Engineer: Which surface of the target does the binder cover?

Analyst: A largely helical face of a putative bacterial pterin-4-alpha-carbinolamine dehydratase, plus neighboring loops. It mixes charged side chains with hydrophobic patches.

Engineer: Here is the target sequence: MVGRRGQEGAMAADEDTIEPPHGWELTGDRLHRELEFADFTEAFAFMTRVAAEAERMDHHPDWSNSYNTVTIDLVSHDAGGLTSRDQALAEAINSLVDAPDDV

And the starting antibody Fv: VH: QVQLQQSGAELVKPGASVKLSCKASGYDITYTWMQWVKQRPGQGLEWIGEILPVDGLTNYNQKFKGKATLTVDTSSSTAYMQLSSLTSEDSAVYYCANTLYLRLYWGQGTTLTVSS VL: DVVMTQTPLSLPVSLGDQASISCRSSQSLVGLDLEHFFHWYLQKPGQSPKLLIYKASNRASGVPDRFSGSGSGTDFTLKISRVEAEDLGVYFCSQRVLKTLTFGGGTKLEIK

Computed backbone of the complex, before any changes:
């Protein structure tokens, strides 16, 4: 059993109740998303915004960037799969990507 | 629409504790941070702390550690803040605010009066 | 700790005047897109704060175009081109970065 820091197993998501947030694909034991931006500058600025949210919840993505593309995988390595913290980070990332402009 | 309904005004004695509530409706609170903010009469806004409902993770303003305790009951969509060892300096309006789309949408506030 | 310094603290105006409110953050983390986490709120008398400008320059729904926000890095400005009675209240800047949320001290916009 892999140990966890911070909030304990009562917060771990049940596999039967995990539903990928909008824009995310469940691939094996991970939430996966690929994002394409106009150029490297925009891709990197996006990554810095994600980094801020990741630090806030002490939960960080497995991710990469190639020019204007950011590839993001969310998984809880210490739990050996998905947890509620992965869903929370996915929702925070969605807010950075999909937040509606109020007219 | 998203609404945050806060508990009613409180009148309490110095030294007591109080527990304020904030019930959310119109959205799922599970994966978004809930903020708590203090506003003394004629004063600005002072951040107390935040809680992530899904697992109870909290971040506090250092000034309020030991004064405020944040909890949440996701089954009732209700966040709570307990304030301990009350003094007249705790008399204020207290707001909850969600962090929907990474910006704040506020409840109506709860007035706490600590009698002198 | 991050401090948001808001000026002026009180801004008396006549209806129809232009108004300008400044907010400076003590946070200057290199590499962060700080304006993305910077917002303005308006608190009208007897009400809770409401979102006015998000991401430094974008008007919230229903906010008239006489309101404009600008700035980047550590310096942000809110302007009202022609003040109306419904604009009176207290304006707050805010910034939420890492594990903190910080508010400016507020600017009370009032009729002189």
């Amino acid at each position: 059993m892999v140990g966890r820091r911070g909030q304990e197993g009562a917060m771990a998501a049940d596999e039967d109740t995990i539903e990928p947030p909008h824009g995310w694909e469940l691939t094996g034991d991970r939430l996966h998303r690929e994002l394409e931006f106009a150029d490297f500058t925009e891709a990197f600025a996006f990554m810095t915004r994600v980094a801020a949210e990741a630090e806030r919840m002490d939960h960080h993505p497995d991710w990469s960037n190639s020019y204007n593309t950011v590839t993001i995988d969310l998984v809880s390595h210490d739990a050996g799969g998905l947890t509620s913290r992965d869903q929370a980070l996915a929702e925070a990332i969605n807010s950075l990507v999909d937040a509606p402009d109020d007219v | 629409q998203v609404q945050l309904q806060q508990s009613g005004a409180e009148l309490v004695k110095p030294g007591a504790s109080v527990k304020l509530s904030c019930k959310a409706s119109g959205y799922d609170i599970t994966y978004t941070w809930m903020q708590w903010v203090k506003q003394r009469p004629g004063q600005g806004l002072e951040w107390i702390g935040e809680i992530l409902p899904v697992d109870g993770l909290t971040n506090y303003n250092q000034k309020f550690k030991g004064k405020a305790t944040l909890t949440v009951d996701t089954s009732s969509s209700t966040a709570y803040m307990q304030l301990s060892s009350l003094t007249s300096e705790d008399s204020a309006v207290y707001y909850c605010a969600n962090t929907l789309y990474l910006r704040l949408y506020w409840g109506q506030g709860t007035t706490l009066t600590v009698s002198s | 700790d991050v401090v948001m310094t808001q000026t002026p603290l009180s801004l008396p105006v006549s209806l129809g005047d232009q108004a300008s409110i400044s907010c400076r953050s003590s946070q200057s983390l290199v590499g962060l897109d700080l304006e993305h986490f910077f917002h303005w709120y308006l608190q009208k008398p007897g009400q809770s704060p409401k979102l006015l400008i998000y991401k430094a320059s974008n008007r919230a729904s229903g906010v008239p175009d006489r309101f404009s926000g600008s700035g980047s890095g550590t310096d942000f400005t809110l302007k009202i081109s022609r003040v109306e009675a419904e604009d009176l209240g207290v304006y707050f800047c805010s910034q939420r970065v890492l594990k903190t949320l910080t508010f400016g001290g507020g600017t009370k916009l009032e009729i002189k």

Analyst: Numbering runs sequentially along each chain. Binder residues are marked VH or VL, and unmarked ones belong to the target. All structures and outcomes here come from computed models of the complex, not from measurements.

Engineer: The first mutant has VH T99E and VH L100Y, in CDR-H3. How does it fare?

Analyst: It comes out far ahead of the start in the prediction and becomes the current lead. Neither old side chain has a steady contact. VH E99 forms a salt bridge with R56, despite lying near the like-charged E53, and VH Y100 rests against V103. These additions plausibly outweigh losses elsewhere, including a hydrogen bond to the P100 backbone, though their shares can't be separated.

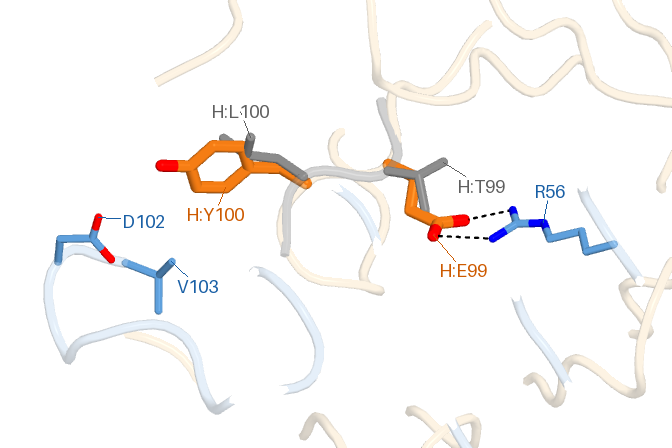
VH T99E and VH L100Y beside R56, D102 and V103, with old side chains gray, new ones orange and target residues blue. In every panel, a dashed line is a polar contact in that particular model; the text counts only contacts that most of the models share.

Engineer: What about VH V54S with VH E99W?

Analyst: It scores far below the current lead, with no reliable binding pose. VH V54 lies against S84 in the lead, and VH E99 pairs with R56. Trading that acid for a bulky, neutral ring is a likely problem, but the serine may contribute.

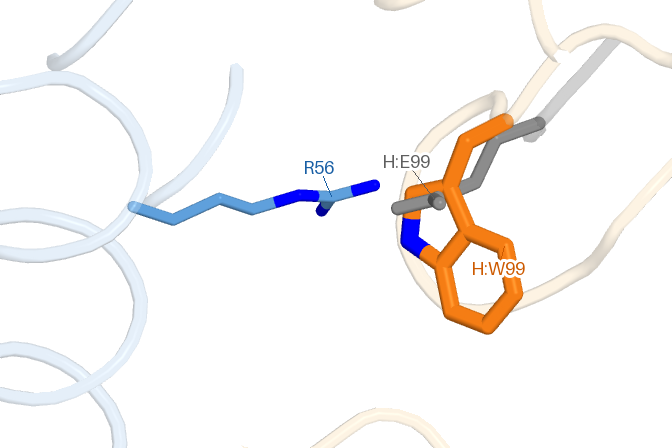
VH E99W laid onto the earlier design's pose, near R56.

Engineer: And VH Y101F with VL F37H?

Analyst: The modelled interface deteriorates. VH F101 keeps the tyrosine's contacts with S95, A99 and P100 and adds D98. VL H37, however, gives up the phenylalanine's hold on R49, A52 and L96, suggesting that a smaller, more polar ring suits that patch poorly.

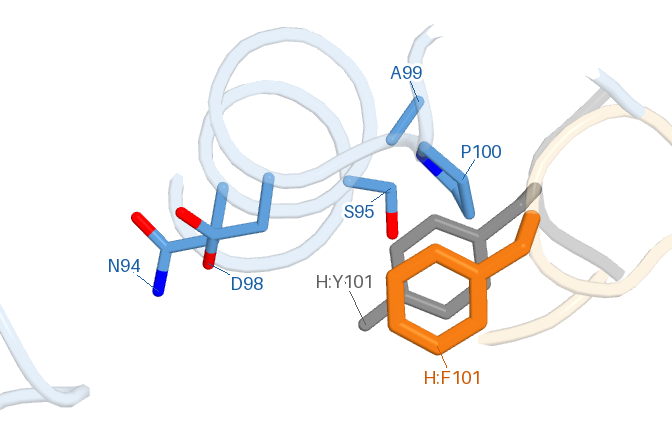
VH Y101F beside N94, S95, D98, A99 and P100.

Engineer: How do VH L102M and VL R96Y do?

Analyst: The mutant is expected to be a weaker binder. VH M102 stays on L96 and reaches E53, while VL Y96 swaps a like-charge encounter with R56 for a hydrogen bond. Both look reasonable locally. Packing on M57 and A52 is lost elsewhere, but the contacts offer no clear explanation.

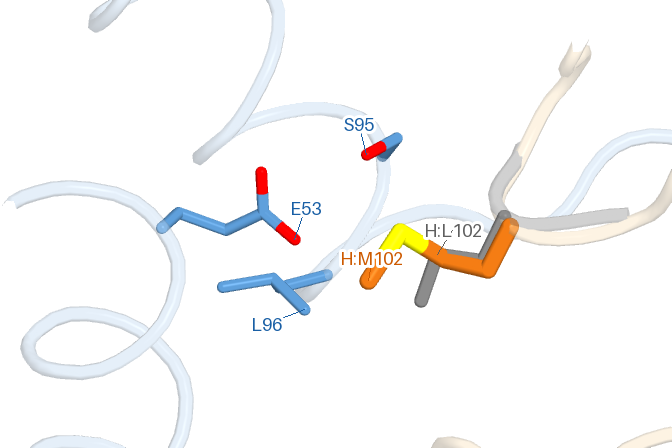
VH L102M beside E53, S95 and L96.

Engineer: What happens with VH D55E and VL L32I?

Analyst: It scores about level with the current lead, which stays. The longer acid in CDR-H2 exchanges a salt bridge with R85 for packing there and hydrogen bonds to S84 and the R85 backbone. VL I32 gains contact with T48, while VH L52 leaves M57. The trades appear to cancel.

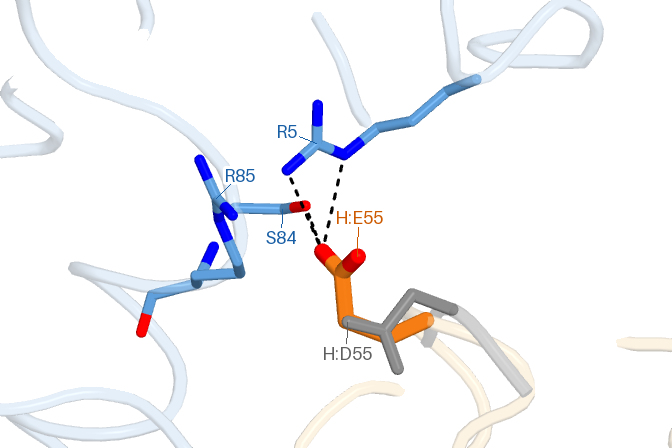
VH D55E beside R5, S84 and R85.

Engineer: Suppose we combine VH Y100L with VL H36R, VL F37Y and VL F38L.

Analyst: That comes out behind in the prediction, and the pose shifts. VH L100 loses V103, VL R36 loses the histidine's contact with R49, and VL Y37 only grazes R49 where phenylalanine also covered A52 and L96. VL position 38 has no steady contact either way. Arginine facing R49 may be repelled, but any of these replacements could contribute.

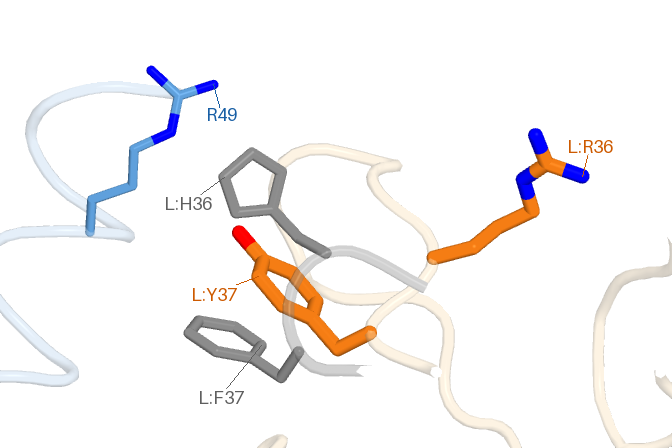
VL F37Y and VL H36R near R49, with the old binder laid onto the new pose.

Engineer: And VH Y101R together with VL G31L, VL H36F and VL L98F?

Analyst: The modelled interface is essentially unchanged, so none is kept. VH R101 retains S95 but lets go of A99 and P100. VL F36 adds L96 to its R49 contact, VL F98 adds E55 to A52, and VL position 31 still just brushes T48. Extra aromatic packing may offset the lost loop contacts.

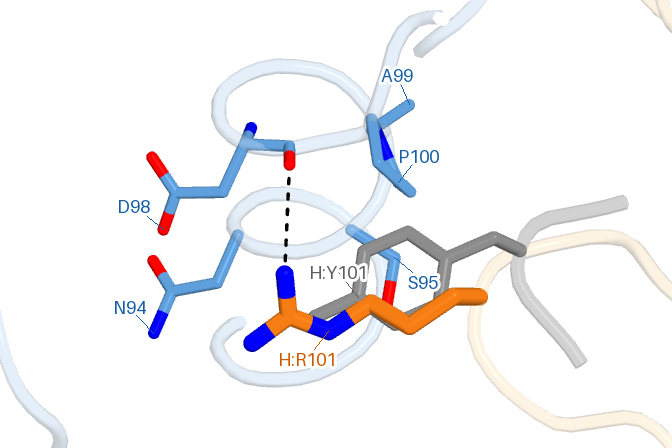
VH Y101R beside N94, S95, D98, A99 and P100.

Engineer: What do VL G31Y and VL L98V do?

Analyst: This mutant scores above the current lead and takes its place. In CDR-L3, leucine touches A52, whereas valine also meets E55 and R56, perhaps because the shorter side chain sits more snugly against the helix. VL Y31, like the glycine, hardly reaches T48, though an indirect effect remains possible.

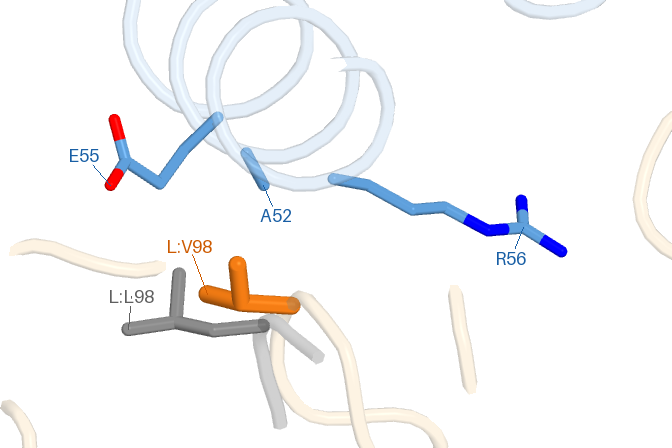
VL L98V beside A52, E55 and R56.

Engineer: Consider VH Y31R, VH Y101I, VH L102I and VL R96T.

Analyst: It comes out far behind in the prediction, without a trustworthy pose. In the lead, VH Y31 hydrogen-bonds to Q87 and covers A88 and E91, VH Y101 spans S95 and D98 to P100, VH L102 meets L96, and VL R96 lies against R56. Reshaping so much packing at once probably costs too much, but no single culprit emerges.

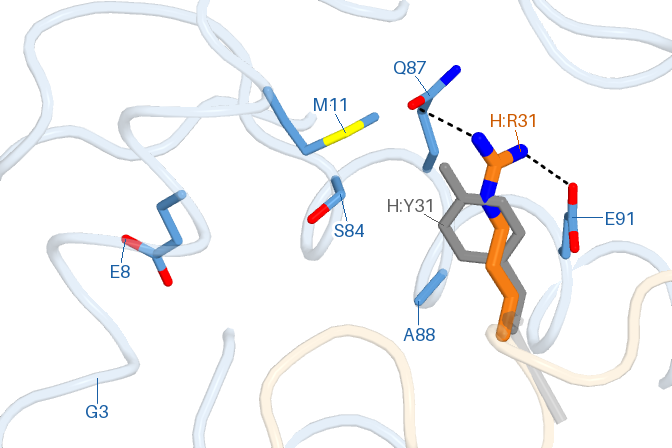
VH Y31R with G3, E8, M11, S84, Q87, A88 and E91.

Engineer: What if we make the reversions VH Y100L and VL V98L?

Analyst: A weaker binder is expected. VH Y100 rests on P100 in the current lead, whereas leucine touches V103 instead. VL L98 keeps A52 and E55 but loses R56, and VH Y101 slips off D98. This supports keeping the tyrosine and valine together, without telling which matters more.

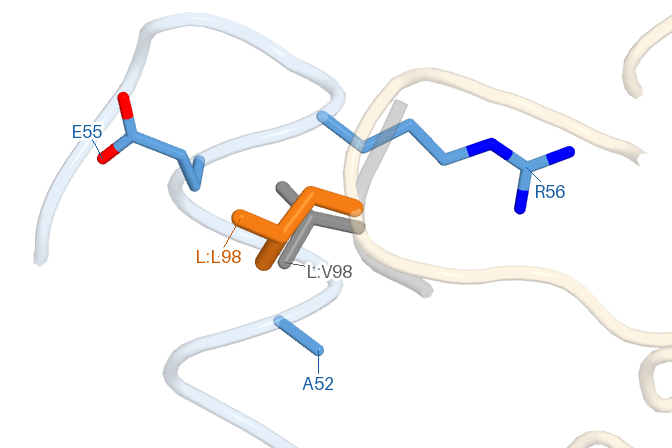
VL V98L beside A52, E55 and R56.

Engineer: How about VH Y101W with VL D33W?

Analyst: It scores below the current lead. VH W101 gains N94 but loses A99, and VH Y100 leaves P100. VL W33 spreads over A45, T48 and R49 at the cost of the aspartate's salt bridge with R49. Added bulk seems a poor substitute for that charge pair.

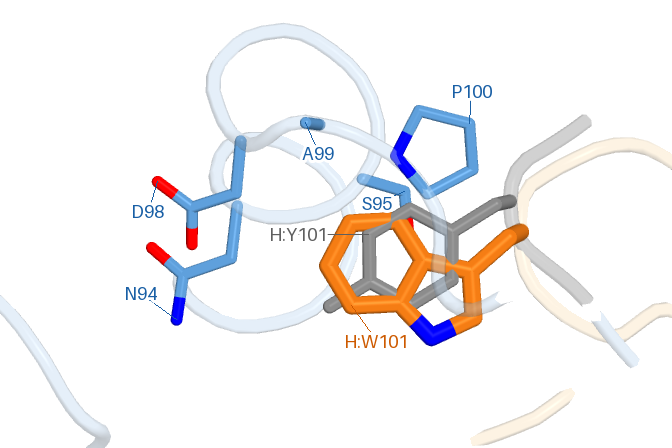
VH Y101W beside N94, S95, D98, A99 and P100.

Engineer: What comes of VH Y27R, VH Y101F, VL H36F and VL Y54E?

Analyst: The modelled interface improves, making this the current lead. VH F101 preserves the contacts with S95, D98, A99 and P100, so the hydroxyl looks dispensable. VL F36 holds R49 and adds hydrophobic packing on L96. That is the visible gain, although the same replacement appeared in a level mutant. VH position 27 and VL framework position 54 have no steady contact before or after, so credit remains uncertain.

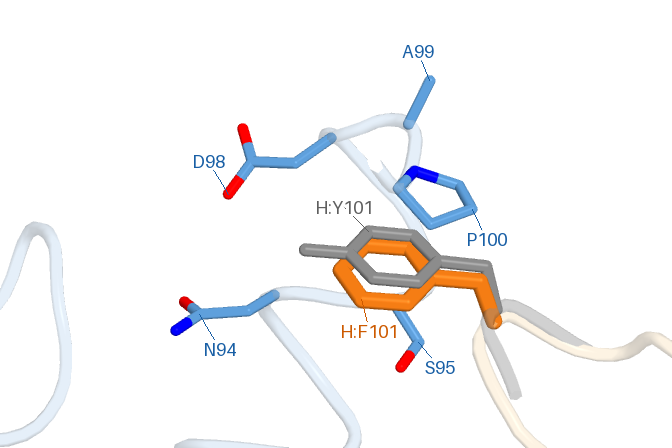
VH Y101F beside N94, S95, D98, A99 and P100.

Engineer: And VH L57I with VL D33N, VL F36Y and VL R96Y?

Analyst: This is expected to be a much weaker binder. VH I57 keeps M57 but loses R85. VL N33 trades the R49 salt bridge for hydrogen bonds to T48 and R49, while VL Y36 and VL Y96 add hydrogen bonds to the L96 backbone and R56, respectively. VL K99 also loses its salt bridge with D58. The neutral bonds apparently cannot make up for the lost charge pairs and packing.

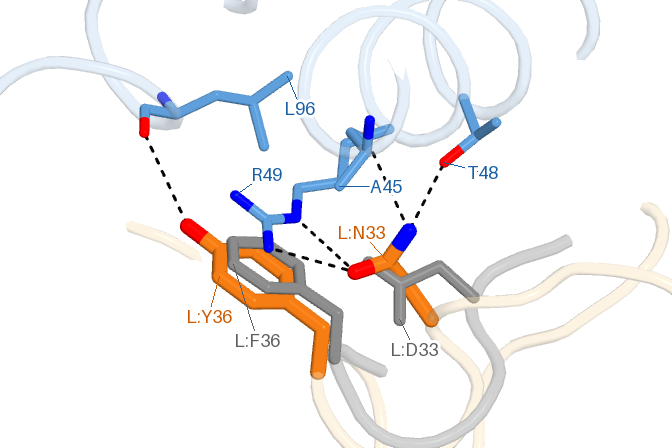
VL D33N and VL F36Y beside A45, T48, R49 and L96.

Engineer: Where do VH R27E and VH L102F land?

Analyst: Roughly even with the current lead in the prediction, so neither is adopted. VH position 27 makes no steady contact with either charge. VH F102 extends from L96 to E53 and S95, but VH W33 and VH L52 come off M57, possibly cancelling the gain.

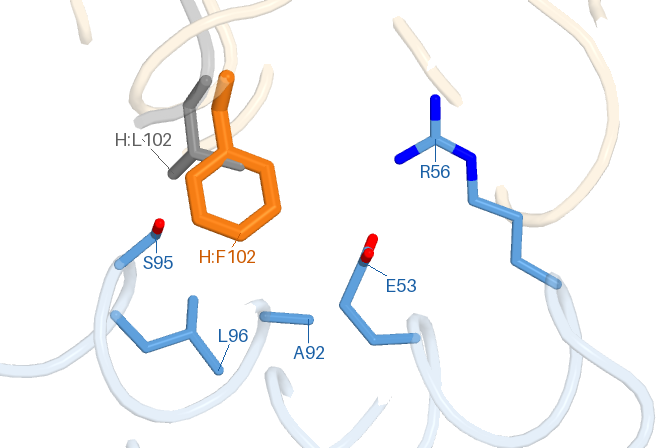
VH L102F beside E53, R56, A92, S95 and L96.

Engineer: What about VH L57I paired with VH E99Q?

Analyst: The modelled interface deteriorates. VH I57 stays on M57 and exchanges R85 for D58. VH Q99 avoids the like charge of E53, but its link to R56 becomes a hydrogen bond rather than a salt bridge. The acid may well be worth that repulsion, though the isoleucine could share the blame.

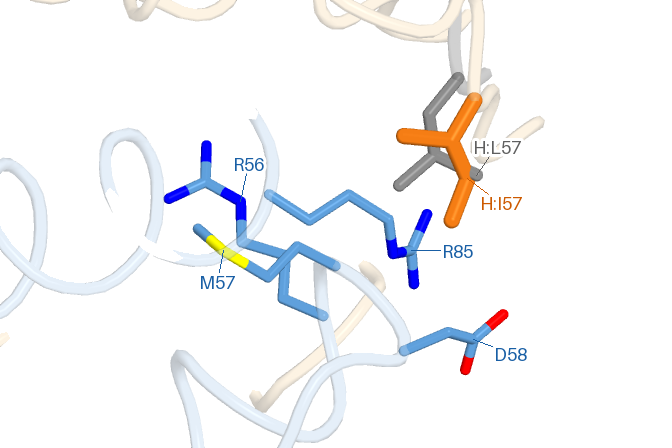
VH L57I beside R56, M57, D58 and R85.

Engineer: And VH F101S with VL D33Q?

Analyst: It comes out behind in the prediction. Serine merely skims S95 and P100, abandoning most of the ring's footprint. VL Q33 touches A45 and hydrogen-bonds to R49, but cannot form the salt bridge. Either loss could explain the decline.

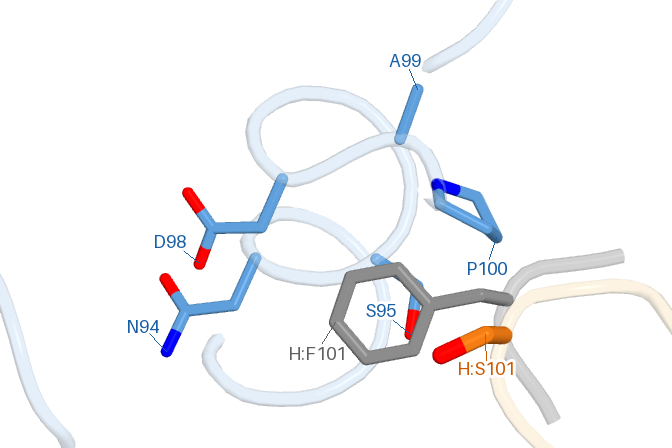
VH F101S beside N94, S95, D98, A99 and P100.

Engineer: Which design is best overall?

Analyst: The current lead, which scores far above the start and has a confidently predicted interface. It carries VH Y27R, VH T99E, VH L100Y and VH Y101F, plus VL G31Y, VL H36F, VL Y54E and VL L98V.

Its sequence is: VH: QVQLQQSGAELVKPGASVKLSCKASGRDITYTWMQWVKQRPGQGLEWIGEILPVDGLTNYNQKFKGKATLTVDTSSSTAYMQLSSLTSEDSAVYYCANEYFLRLYWGQGTTLTVSS VL: DVVMTQTPLSLPVSLGDQASISCRSSQSLVYLDLEFFFHWYLQKPGQSPKLLIEKASNRASGVPDRFSGSGSGTDFTLKISRVEAEDLGVYFCSQRVVKTLTFGGGTKLEIK

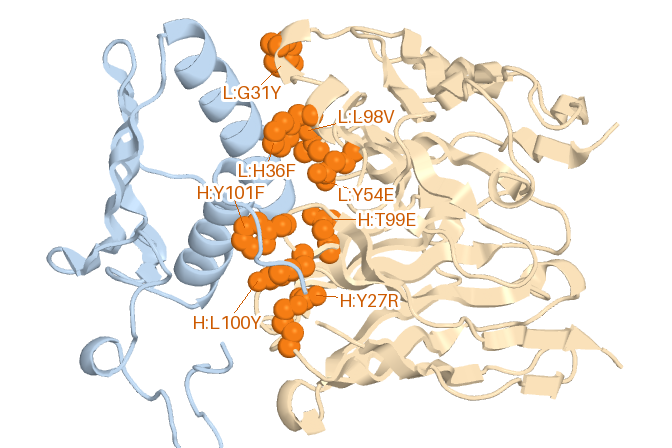
The whole final complex, with the target pale blue, the binder pale orange and side chains that differ from the start as orange spheres.

Engineer: So what does this target want from a binder?

Analyst: The predictions favor acids facing its arginines: VH E99 and VH E50 at R56, VL D33 at R49, and VH D55 at R85, where glutamate also seems tolerated. VL K99 supplies the opposite charge for D58.

Around those pairs, they favor fitted hydrophobic packing. VL F36 and VL F37 cover R49 and L96, VH L102 also meets L96, and the rings of VH Y100 and VH F101 lie on the loop around P100. Compact VL V98 fits against E55 and R56. VH W33, VH L52 and VH L57 gather on M57, while VH Y31 covers Q87, A88 and E91.

The models argue against neutralizing VH E99 or VL D33, making VL position 37 more polar, or shrinking the ring at VH position 101 to serine. Extra bulk or hydrogen bonds alone are no assurance of improvement. Since every mutant combines replacements, these preferences remain inferences.